Designing a minibinder against cyanobacterial GspH

How can a small protein grip a surface that is oily in one place and charged in the next? The site on this target, the cyanobacterial general secretion pathway protein GspH, posed that problem. An N-terminal helix offered leucine, methionine and phenylalanine side chains flanked by charges, while a second helical stretch set small alanines among long polar residues.

Target sequence: MMRNRLIQMFSLIFSRIDSCQNLQIGVGSMRRKCGSKPPSKQNFSPFFLGIMTLSLPVCFATSAEAQVSQAIKAKEAEGKQYVSSMNKAQQAYYSENTGFTSSIANLGLGMKPETPNYKYSISTGNKAVFNYGVSQQSNLKNFVGGVFLIGTTTRTIMCQTNAASKTKPPNPINKNGTLACGVNTVEVAR

Starting binder, 63 residues in three helices: SHLSKDELEIVEFYKNFVKFLAPEVSKREIDELFDRSKRYMMQGRMSMEEFMYYMDMVVEGLQ

All structures and outcomes here were model predictions, and experiments might tell a different story. Each variant was built on the best design so far, called the template, and compared with it.

Variant 1 combined Y40W, E49F, M55R and L62Y in the binder. Y40 had touched the target's F14 and I17 and hydrogen-bonded to D18, while E49 had hydrogen-bonded to Q70. M55 had rested on the target's F10, and L62 on M2, L6 and M9. The variant ranked far worse, with no reliable placement on the target. Lost hydrogen bonds, added bulk or a charge beside F10 could each have been responsible.

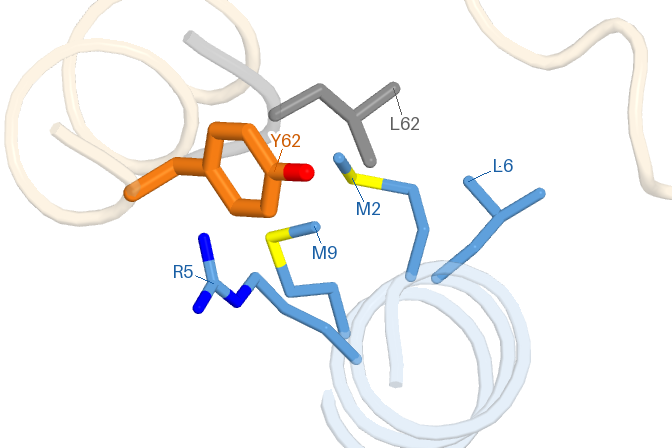
Binder L62Y, overlaid on the template's pose near target M2, R5, L6 and M9, with the old side chain gray, the new one orange and target residues blue. Throughout, dashed lines are the polar contacts of just the one model drawn; the text counts only contacts that most of the models share.

Variant 2 carried R36H, E49Y, M52I and V59R. The binder's R36 had lain against the target's F14 and formed a salt bridge with D18, and E49, M52 and V59 had met Q70, A74 and Q81, respectively. The set was predicted to destabilize the complex. H36, Y49 and I52 kept their packing partners, but R59 only grazed Q81. The salt bridge and the Q70 hydrogen bond both disappeared, a plausible cost.

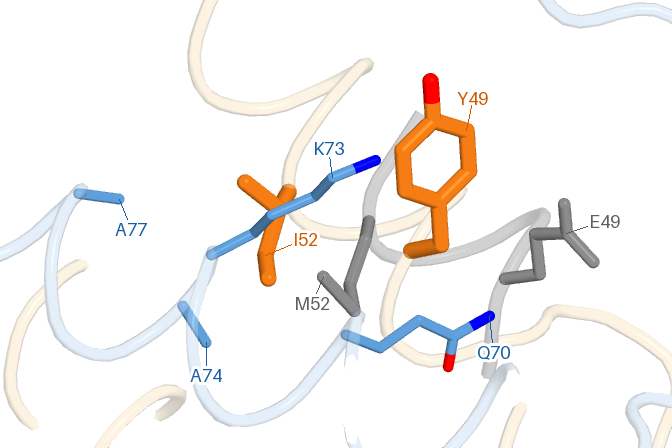
Binder M52I and E49Y with target Q70, K73, A74 and A77.

Variant 3 made one substitution, D56E, at a position in the binder's third helix with no lasting target contact. The ranking hardly moved. The longer acid found no steady partner either.

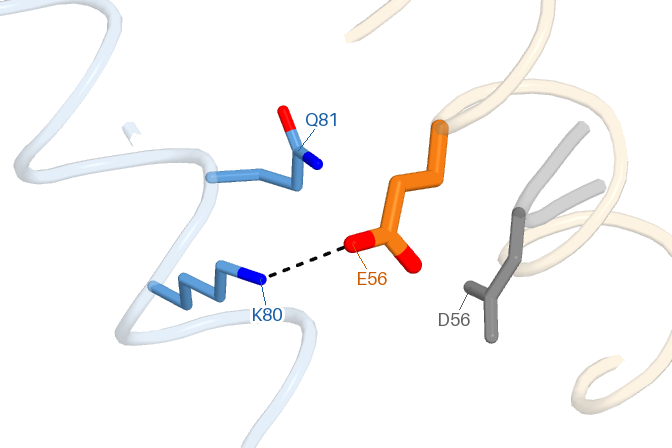
Binder D56E with target K80 and Q81.

Variant 4 brought together F13V, F20M, E49D and L62V. The binder's F13 had brushed the target's E78, F20 had touched L109, E49 had bonded to Q70, and L62 had covered M2, L6 and M9. It ranked about level with the template. In a shifted pose, V13 met the target's A74 and K75, and M20 met Q81 and Y82. However, D49 lost the hydrogen bond and V62 lost M9, so gains and losses may have cancelled.

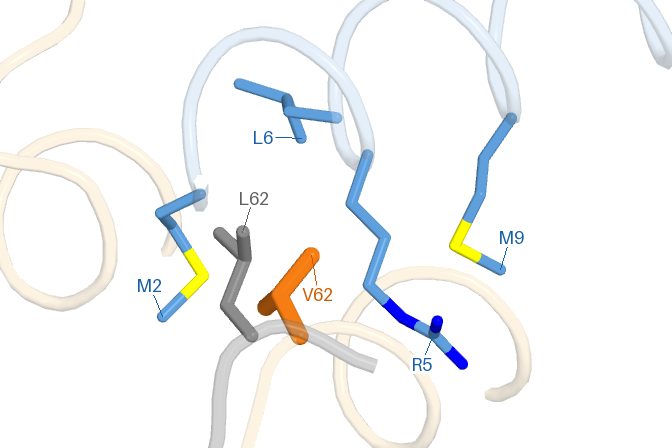
Binder L62V with target M2, R5, L6 and M9.

Variant 5 introduced F17M in the binder's first helix, where the ring had leaned on the target's Q81. Predicted stability was essentially unchanged. The pose shifted and methionine reached E78, Q81 and Y82, but the wider contact brought no evident benefit.

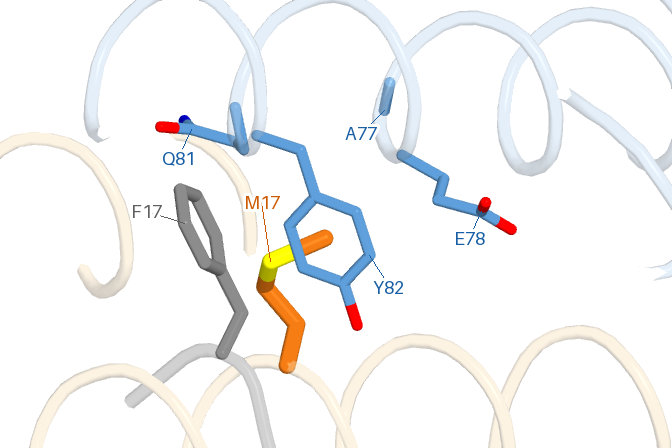
Binder F17M with target A77, E78, Q81 and Y82.

Variant 6 tested E24I in the loop after the binder's first helix, where glutamate had touched the target's M2. A large destabilization was predicted, and the binder could no longer be positioned with confidence. An acid may suit this spot near the target's positive R3, or a branched side chain may have strained the loop.

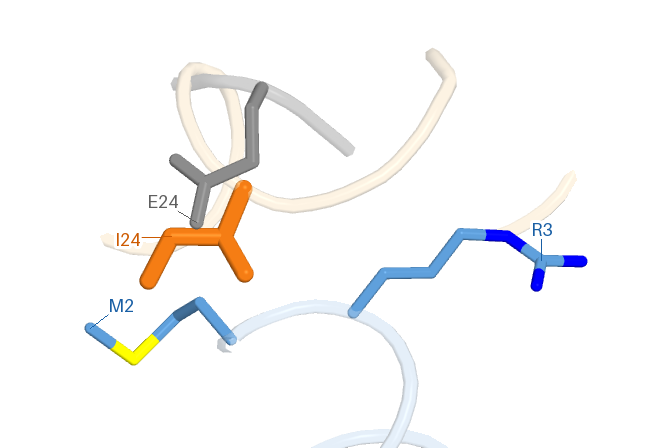
Binder E24I, overlaid on the template's pose near target M2 and R3.

Variant 7 applied M52T to a binder residue lying against the target's A74. It ranked neither better nor worse. Threonine kept that contact, suggesting that methionine's length was dispensable, and a salt bridge appeared between binder D6 and target K75.

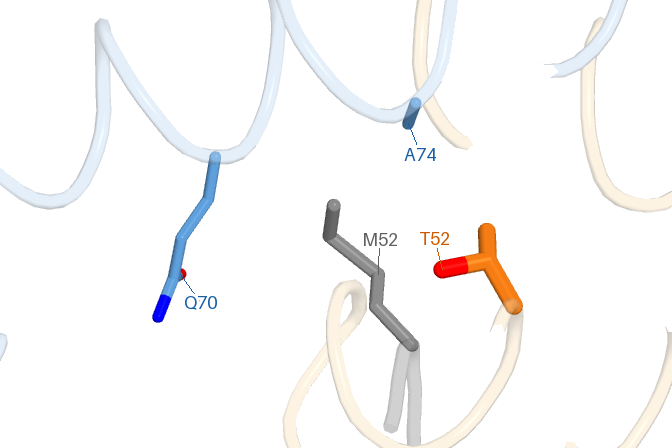
Binder M52T with target Q70 and A74.

Variant 8 joined L33V, R36Q, R45Q and L62I. The binder's L33 had packed against the target's L6 and F10, and L62 against M2, L6 and M9. Both arginines had formed salt bridges with the target's D18. This variant ranked worse and yielded no trustworthy pose. Removing both charges facing D18 was a likely factor, though the leucine substitutions could also have mattered.

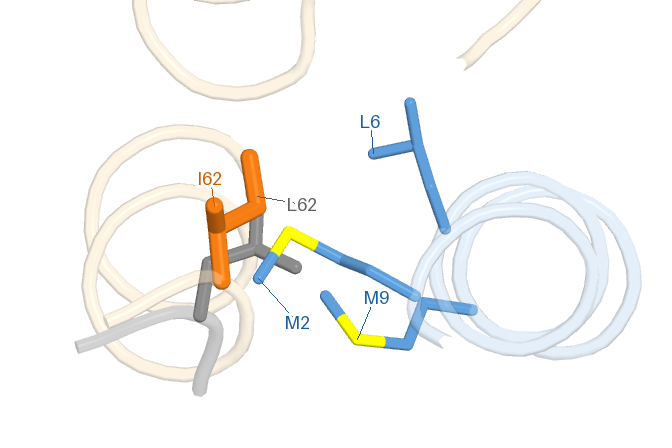
Binder L62I with target M2, L6 and M9.

Variant 9 was F13L, replacing the binder ring that had only brushed the target's E78. It was predicted to stabilize the complex and became the template. The pose shifted, seating L13 against the target's A74 and K75. Binder I10 also gained A71, and binder F17 gained A77 and E78. The smaller side chain probably let the first helix settle onto this alanine-rich face.

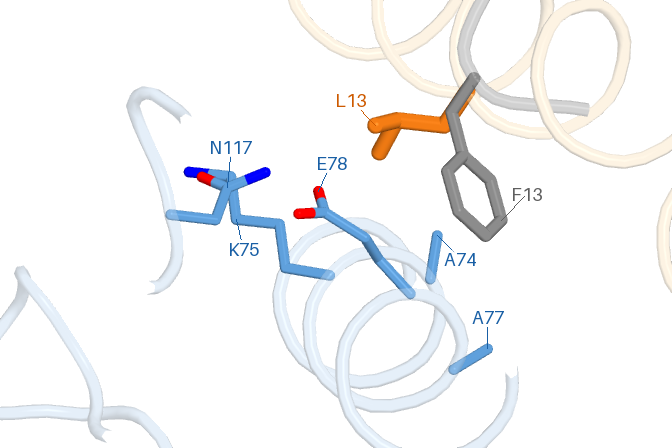
Binder F13L with target A74, K75, A77, E78 and N117.

Variant 10 combined L13D, E24M, Y54V and M55R. The binder's L13 had contacted the target's A74 and K75, E24 had met M2, and M55 had met F10. Y54 had touched the target's I13 and hydrogen-bonded to R16. The ranking fell steeply, and no dependable pose emerged. Two hydrophobic contact residues had become charged, which could be costly on burial, but no single substitution could be blamed.

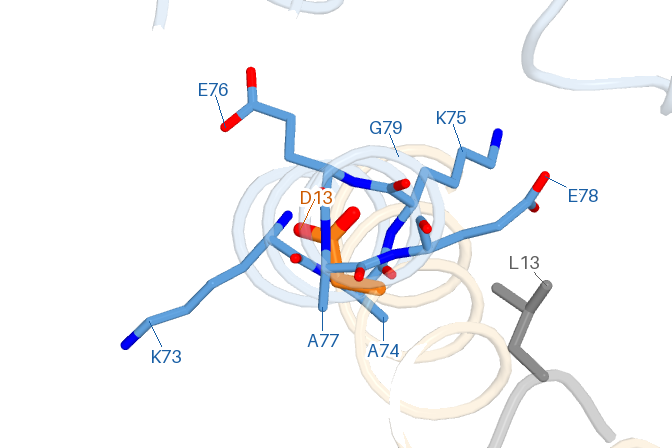
Binder L13D, overlaid on the template's pose beside target residues K73 through G79.

Variant 11 enlarged a third-helix residue with V58I, where the binder's valine had touched the target's M9 and F10. The result was comparable to the template. Isoleucine additionally reached the target's I13, and binder S4 bonded to Q67. Binder Y54 lost its hold on R16, perhaps offsetting those gains.

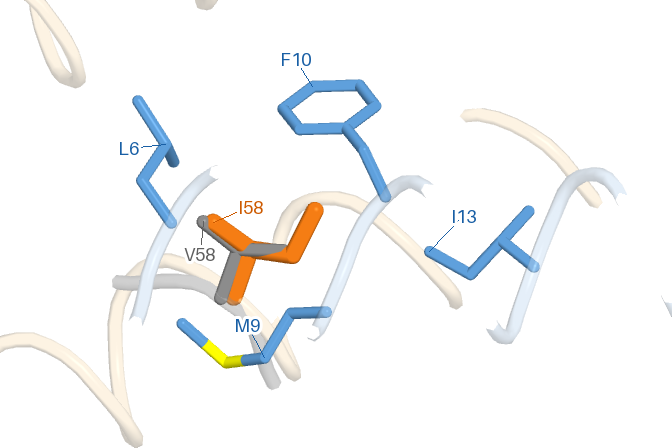
Binder V58I with target L6, M9, F10 and I13.

Variant 12 removed a binder hydroxyl through Y14F, at a residue that had just skimmed the target's A74. The substitution was predicted to destabilize the complex. Phenylalanine skimmed A74 too. Binder Y54 lost its hydrogen bond to the target's R16, but that had also happened harmlessly in variant 11, so the contacts left this result unexplained.

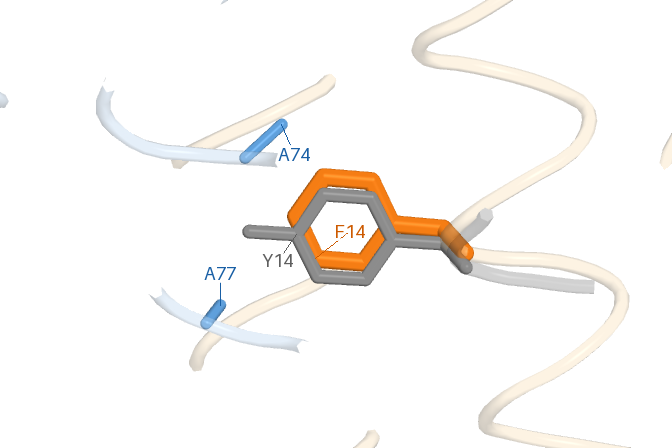
Binder Y14F with target A74 and A77.

Variant 13 returned to F17M, now alongside L13, with the binder's F17 resting on the target's A77 and E78. It ranked far better and took over as the template. Methionine kept both partners, and binder F20 gained the target's M111. Since the same substitution had been neutral in variant 5, the flexible side chain apparently paid off only once L13 had reseated the helix.

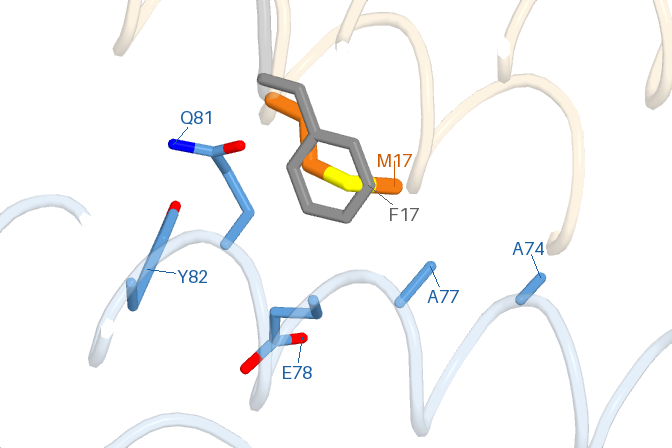
Binder F17M with target A74, A77, E78, Q81 and Y82.

Variant 14 carried I10A, Y14N, V58A and L62M. The binder's I10 had packed against the target's Q70, A71 and A74, and Y14 against A74. V58 had covered the target's M9 and F10, and L62 had covered M2, L6 and M9. The prediction was a much less stable complex. The pose moved, the three smaller residues made only glancing contacts, and M62 retained just L6. Thinner packing on both target helices probably outweighed the new contacts formed elsewhere.

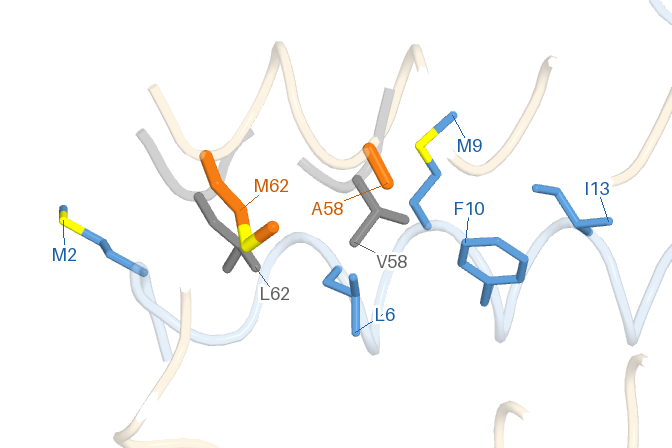
Binder V58A and L62M with target M2, L6, M9, F10 and I13.

Variant 15 grouped V18I, E24D, Y54F and D56E. The binder's V18, E24 and Y54 had touched the target's L6, M2 and I13, respectively, while D56 had no steady partner. It ranked better, and all four substitutions entered the template. I18 and F54 kept their partners, and E56 grazed the target's A77. D24 hydrogen-bonded to the backbone of the target's M2 and R3, while binder A22 gained M2 and L33 gained F14. Aspartate often caps the start of a helix, an attractive explanation, although E24D was never tested alone.

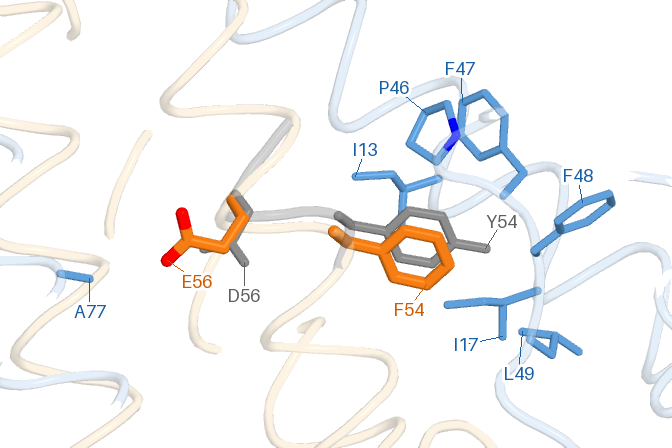
Binder Y54F and D56E with target I13, I17, P46, F47, F48, L49 and A77.

Variant 16 placed L33M in the binder's second helix, where leucine had spanned the target's L6, F10 and F14. Predicted stability stayed about the same. Methionine held L6 and F10 but let go of F14, a loss that appeared tolerable.

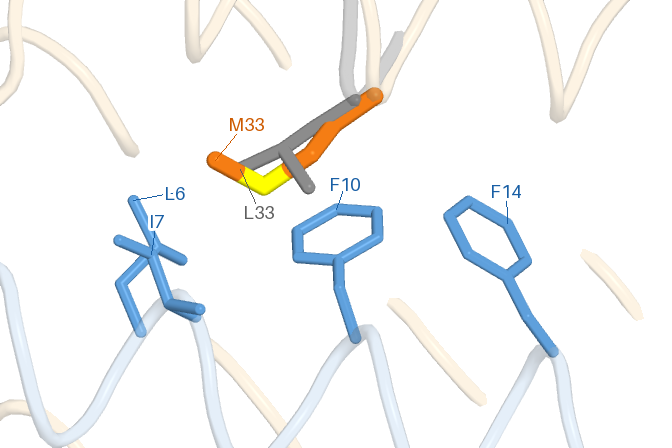
Binder L33M with target L6, I7, F10 and F14.

The best design was variant 15, which carried F13L, F17M, V18I, E24D, Y54F and D56E. It ranked far better than the starting binder, and its interface was modelled with confidence.

Final sequence: SHLSKDELEIVELYKNMIKFLAPDVSKREIDELFDRSKRYMMQGRMSMEEFMYFMEMVVEGLQ

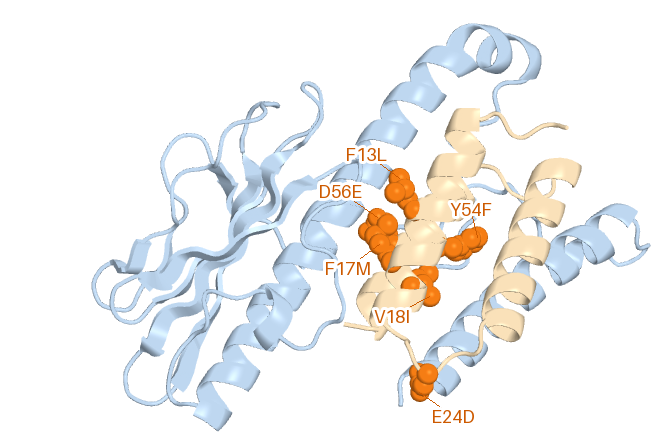
The final complex, with the target pale blue, the binder pale orange and side chains that differ from the start shown as orange spheres.

For this target, the predictions favored hydrophobic cover on both helices. Binder L13 and M17 gave the clearest gains, suggesting that the target's A74 to E78 face prefers medium-sized, nonaromatic side chains at those positions. Binder I10, Y14 and F20 extended that contact, with tyrosine preferred over phenylalanine at 14. Binder I18, L33, F34, F54, M55, V58 and L62 covered the oily strip running from the target's M2 to F14.

Polar anchors bordered this packing in the favored model. Binder D24 met the target's N-terminal backbone, E29 paired with R3, and R36, Y40 and R45 converged on D18. The predictions argued against isoleucine at binder position 24. Less directly, since these came in combinations, they discouraged charges at 13 or 55, alanines at 10 and 58, and removal of the arginines facing the target's D18.